Our target is thioredoxin from Paenibacillus aquistagni, or possibly one domain of it. Its site combines loops and short helical stretches, offering both exposed backbone and hydrophobic side chains.

Here is the target sequence: MNEVSGEQVKAALREGTVLPLMDALYVYSPFCGTCRLAERLLEVVNESLPDCRLMKLNIMRHPDLAAQLRIKSVPCVIKWHSSHPEKQSKYIYAMHSVTHLYEELQGRFDQ

And here is our starting minibinder, 91 residues long: RRVEYDNHIFFQGPGGEHYFADVRGEVEVDEDDDDDEYELELLLLIYRFDGDDWVFVDELEEEVTVEAENEDELYEAYLEAAHEVAERAVQ

The binder's first strand pairs with the backbone of target K72 and V74. Its other strands cover target M60 and P63, while its helix reaches target K72, Y93, A94 and H96. Every structure and binding outcome we discuss is computed by a prediction model, and none is measured. Each design changes the best binder so far, which we call the incumbent.

## Design 1: position 79

We begin in the binder's helix with L to F at position 79, and predicted binding is much weaker. The leucine only grazes target S73 and Y93, whereas the ring rests against both, and binder D6 gains a hydrogen bond to target T34. These added contacts don't explain the loss, though the ring may be too bulky here.

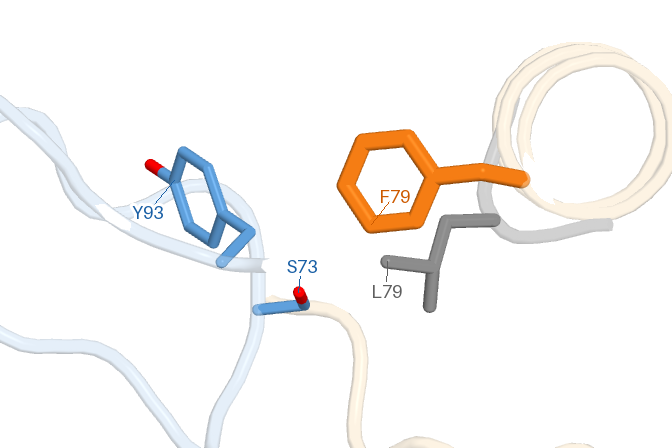
L to F at position 79 is shown beside target S73 and Y93, with the old side chain gray, the new one orange and target residues blue. The close-ups each come from a single predicted structure, whose polar contacts are dashed; a bond that most other predictions lack is treated as absent in the text.

## Design 2: position 7

With N to Y at position 7, in the first strand, the modelled interaction gets weaker. The asparagine hydrogen-bonds to the backbone of target V74. Tyrosine gives that up for glancing contacts with target C32, T34, V74 and P75, apparently a poor exchange.

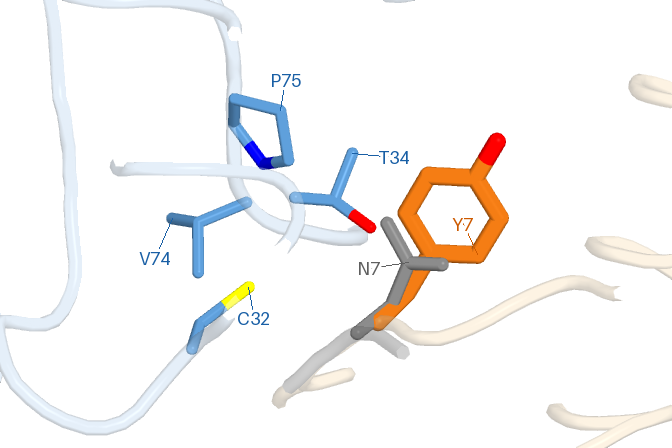
N to Y at position 7 appears with target C32, T34, V74 and P75.

## Design 3: position 7

N to L at position 7 is predicted to be deleterious. Leucine lies against target S73, but its side chain cannot hydrogen-bond to target V74. Binder L79 gains contact with target K72, while binder H8 loses its packing against target S29. Both replacements at position 7 remove the same bond, which suggests that the bond matters.

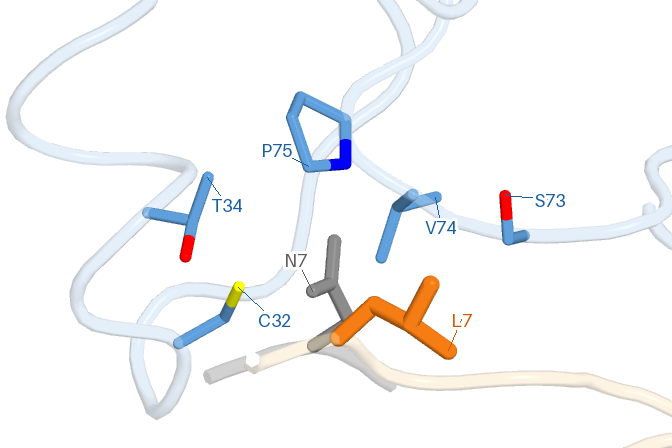
N to L at position 7 is drawn near target S73 and V74.

## Design 4: positions 18 and 83

Now we combine H to N at position 18, in the second strand, with H to F at position 83, in the helix. This is expected to be a much weaker binder. Position 18 still meets target P63, and position 83 still meets target K72 but loses its hydrogen bond to that residue's backbone. This design alone cannot divide the blame.

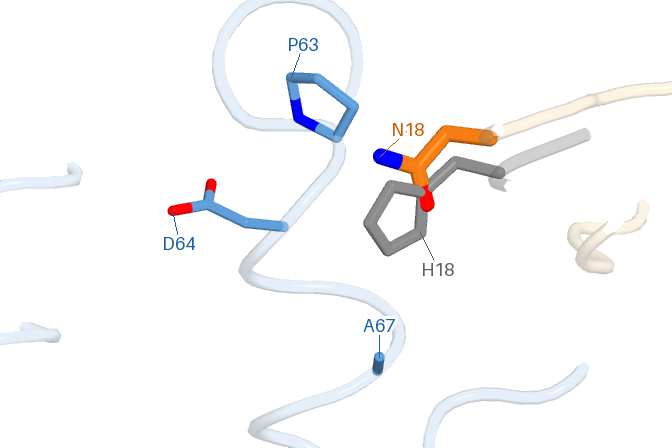
H to N at position 18 faces target P63, D64 and A67.

## Design 5: position 54

For W to V at position 54, in the fourth strand, the predicted effect is negative. Tryptophan covers target M60 and P63 and donates a hydrogen bond to the M60 backbone. The small valine makes no lasting contact with the target, and a new contact between binder F49 and target M60 apparently cannot compensate.

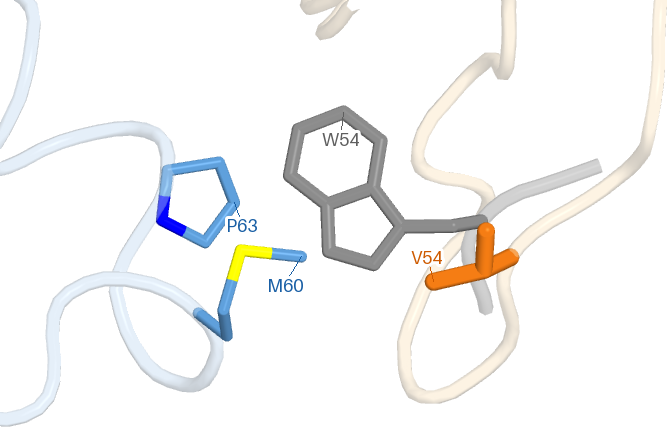
W to V at position 54 is shown with target M60 and P63.

## Design 6: position 49

In the third strand, F to L at position 49 makes predicted binding weaker. Both side chains sit against target P63, so the contacts leave this unexplained. Aromatic faces often pack well against proline rings, and leucine may do that job less well.

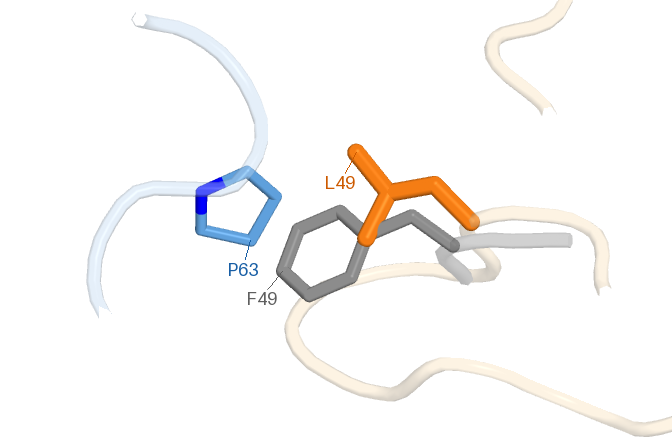
F to L at position 49 appears beside target P63.

## Design 7: position 75

Y to K at position 75, in the helix, is predicted to be deleterious. The tyrosine rests on target Y93 and A94, while lysine merely brushes Y93. A flexible, charged chain is probably a poor substitute for a broad ring on this patch.

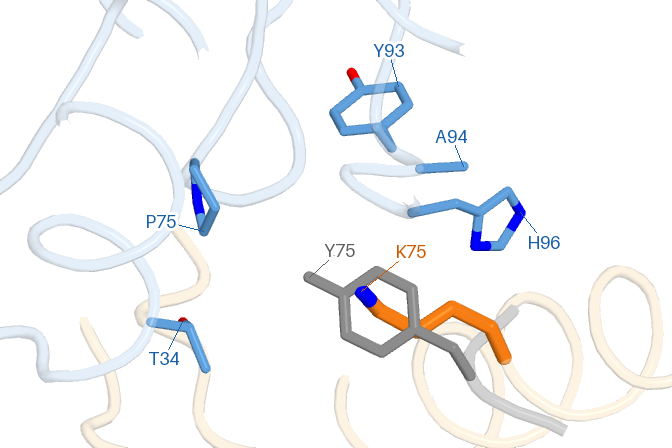
Y to K at position 75 is drawn near target Y93, A94 and H96.

## Design 8: position 54

With W to F at position 54, the modelled interaction gets weaker. Phenylalanine keeps the packing against target M60 and P63, but lacks the indole NH that bonds to the M60 backbone. Together with the valine result, this suggests that hydrophobic contact is only part of tryptophan's contribution.

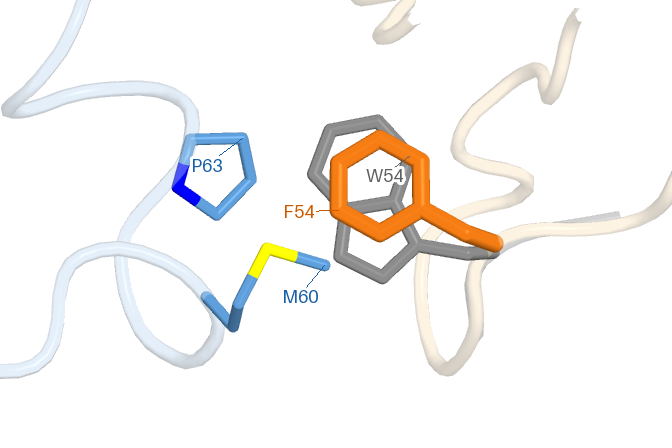
W to F at position 54 sits beside target M60 and P63.

## Design 9: positions 8 and 10

Next come H to K at position 8 and F to Y at position 10, and predicted binding is much weaker. In the incumbent, these first-strand residues pair with the target backbone. Binder H8 also contacts target S29, F31 and C32, while binder F10 contacts target I59, M60, A66 and V74. The changed binder cannot be placed reliably on the target, so we have no new contacts to interpret.

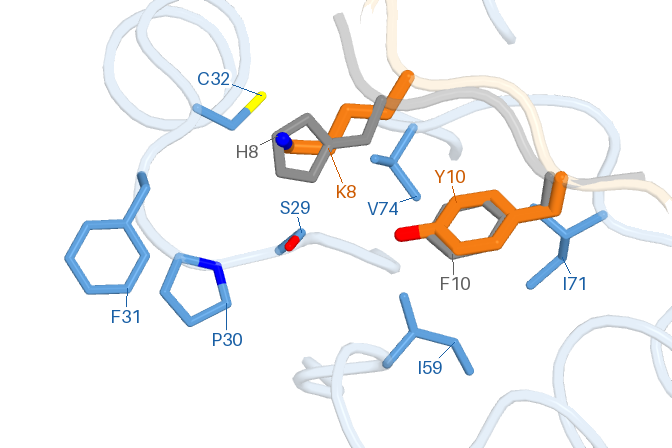
H to K at position 8 and F to Y at position 10 appear with target S29, F31, C32, I59 and V74.

## Design 10: positions 7 and 10

Pairing N to L at position 7 with F to Y at position 10 has a negative predicted effect. Tyrosine keeps the phenylalanine's contacts. Leucine again loses the bond to target V74, and binder H8 again loses packing against target S29, so position 7 could account for the result. Since binder Y10 can occupy its patch here, lysine becomes the likelier culprit in design 9, though it is never tested alone.

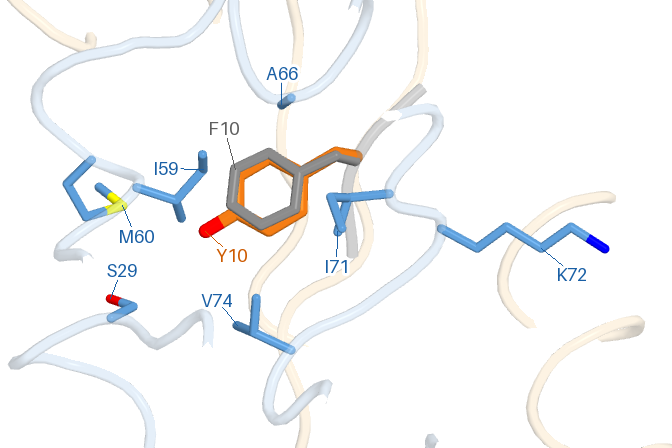
F to Y at position 10 is shown among target I59, M60, A66 and V74.

## Design 11: position 83

H to F at position 83, now by itself, gives weaker predicted binding. The ring still lies against target K72, but the hydrogen bond to its backbone disappears, which is the likely cost. The drop is smaller than in design 4, hinting that asparagine at position 18 adds a penalty there.

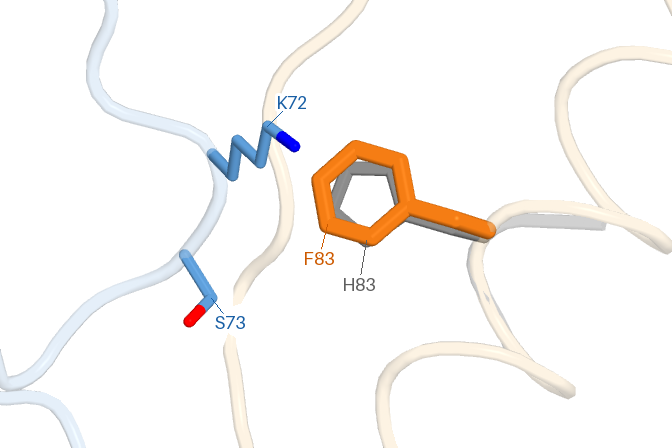
H to F at position 83 faces target K72 and S73.

## Design 12: position 12

Q to M at position 12, in the first strand, is predicted to be neutral. Either side chain only skims target A67, so the more hydrophobic methionine probably has little to bury itself against. We keep the incumbent.

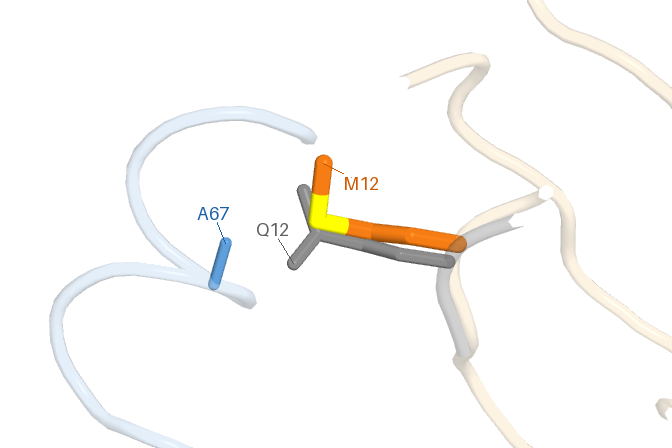
Q to M at position 12 is drawn with target A67.

## Design 13: positions 20 and 83

Take F to I at position 20, in the second strand, together with H to E at position 83. The modelled interaction gets weaker. Isoleucine maintains contact with target M60. Glutamate, despite its complementary charge, hardly reaches target K72 and loses the histidine's bond to that backbone. Binder I9 and F10 also lose contact with target S73 and M60, respectively. Either change could contribute.

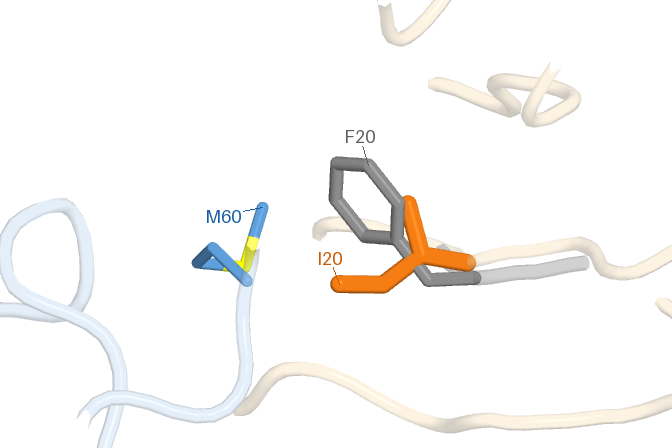
F to I at position 20 appears next to target M60.

## Design 14: position 22

For D to L at position 22, also in the second strand, the predicted effect is negative. Neither residue touches the target consistently, so the contacts offer no explanation.

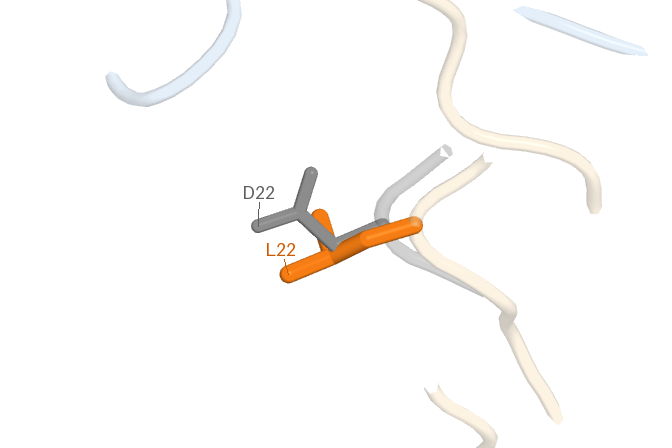
D to L at position 22 is shown with no target residue close enough to draw.

## Design 15: position 20

With F to L at position 20, predicted binding is stronger, and this design becomes the incumbent. Leucine meets target M60 as phenylalanine does, while binder F10 loses its contact with that methionine. The contacts show no obvious gain, but leucine's shape may fit better. Isoleucine's effect remains unknown because it comes with a second change in design 13.

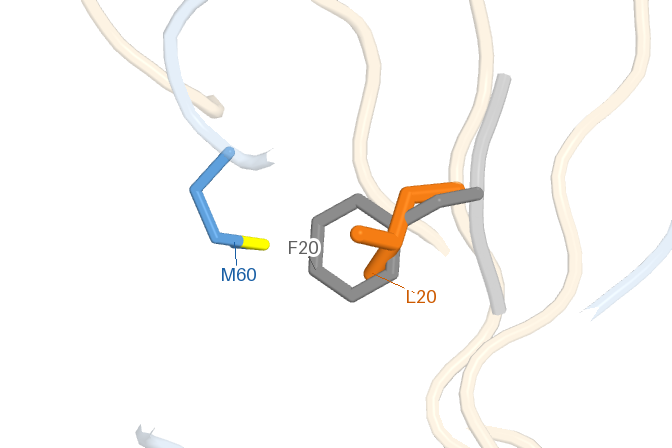
F to L at position 20 is drawn beside target M60.

## Design 16: position 8

H to F at position 8 is predicted to be beneficial, and we carry it forward alongside binder L20. In the incumbent, histidine nestles among target S29, F31, C32, M60 and V74. Phenylalanine keeps those contacts and the backbone pairing with V74, giving up the hydrogen bond to S29. This largely hydrophobic pocket seems to prefer a nonpolar ring.

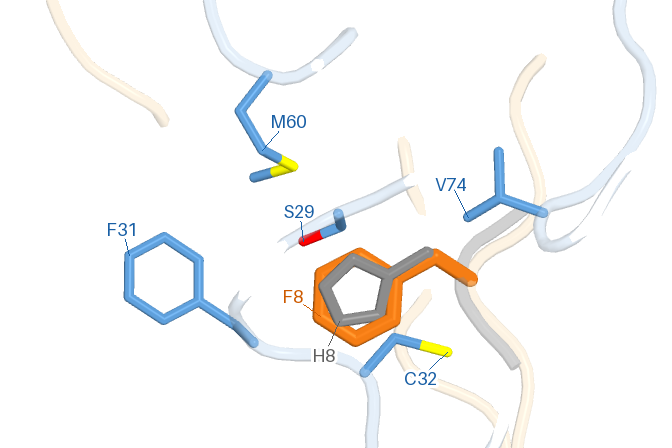
H to F at position 8 sits among target S29, F31, C32, M60 and V74.

## Design 17: positions 8 and 75

Now we try F to W at position 8 with Y to W at position 75. This is expected to be a much weaker binder. Binder W8 keeps the pocket contacts and adds a backbone hydrogen bond to target S73, while binder W75 retains target Y93 but loses A94.

Some packing appears elsewhere, yet binder N7 and F10 lose their bonds to the target backbone, and binder I9 leaves target S73. An oversized ring may disturb the strand pairing, although we cannot separate the two changes.

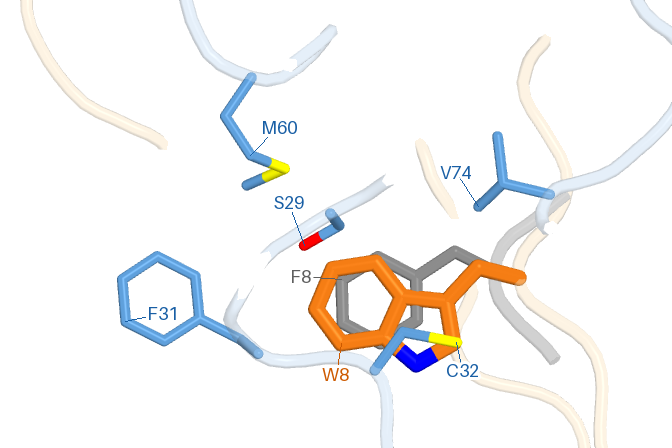
F to W at position 8 appears with target S29, F31, C32, M60 and V74.

## Design 18: positions 49 and 72

With F to W at position 49 and D to T at position 72, the modelled interaction gets stronger, and both changes enter the incumbent. Tryptophan keeps target P63 and extends to target R61. In the helix, threonine packs against and hydrogen-bonds to target H96, which the incumbent's aspartate only grazes. Binder D52 gains a backbone hydrogen bond to target R61, while binder F8 loses contact with target S29. Either change, or both, could supply the benefit.

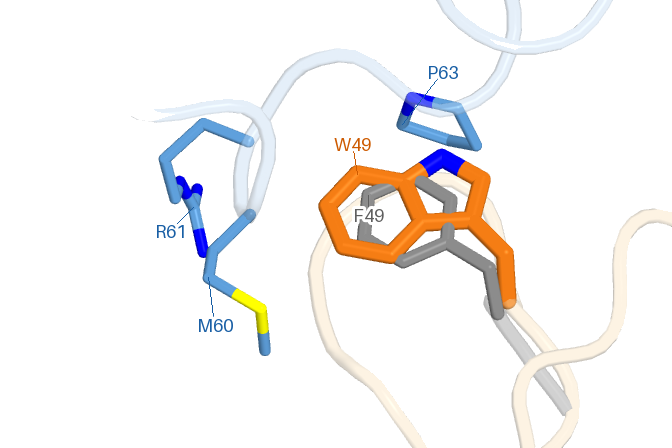
F to W at position 49 is shown near target M60, R61 and P63.

## Design 19: position 18

H to F at position 18 leaves predicted binding about the same, so the incumbent stays. Histidine contacts target P63, and phenylalanine adds target D64 and A67. The contacts don't explain why this wider coverage brings no benefit.

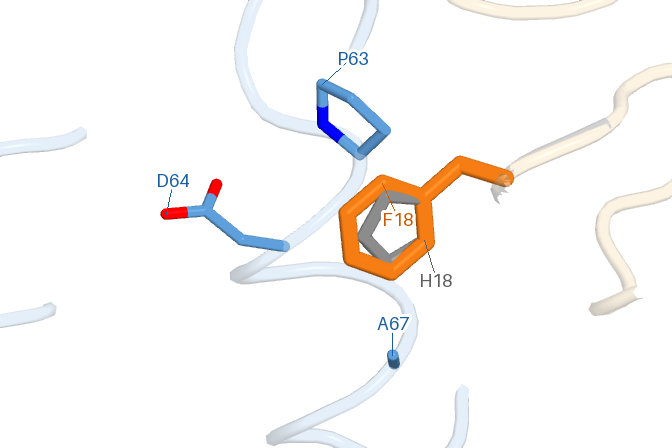
H to F at position 18 is drawn with target P63, D64 and A67.

## What the target wants

Our best binder overall is design 18, whose sequence is: RRVEYDNFIFFQGPGGEHYLADVRGEVEVDEDDDDDEYELELLLLIYRWDGDDWVFVDELEEEVTVEAENETELYEAYLEAAHEVAERAVQ

It carries H to F at position 8, F to L at position 20, F to W at position 49 and D to T at position 72. Its interface is modelled with confidence, and it is expected to be a much stronger binder than the start.

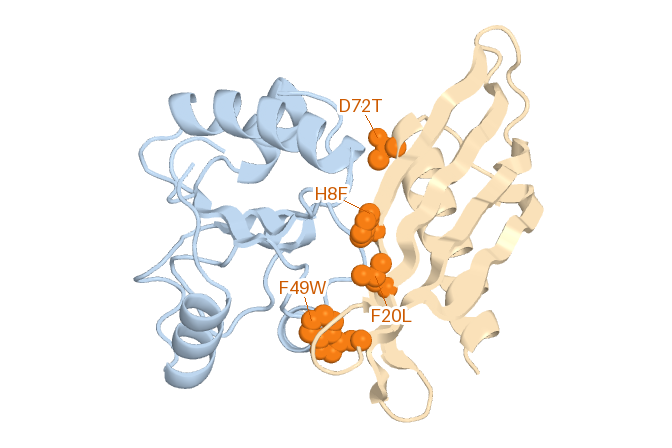
The whole final complex shows the target in pale blue and the binder in pale orange, with side chains that differ from the start as orange spheres.

The predictions favor a binder strand paired with the backbone of target K72 and V74, with phenylalanines at positions 8 and 10 filling the adjoining hydrophobic patches. They also favor side chains that hydrogen-bond to the target backbone, namely binder N7, W54 and H83.

Around target M60 and P63, they favor leucine at binder position 20 and an aromatic ring at 49, with histidine or phenylalanine accepted at 18. In the binder's helix, they favor L79 and Y75, while T72 is supported only in combination with W49.

Finally, the predictions argue against trading those bonds to the target backbone for hydrophobic contact, shrinking binder positions 49 or 54, or placing phenylalanine at 79, lysine at 75 or leucine at 22. Lysine and tryptophan at position 8 are suspect too, though that evidence comes only from paired changes.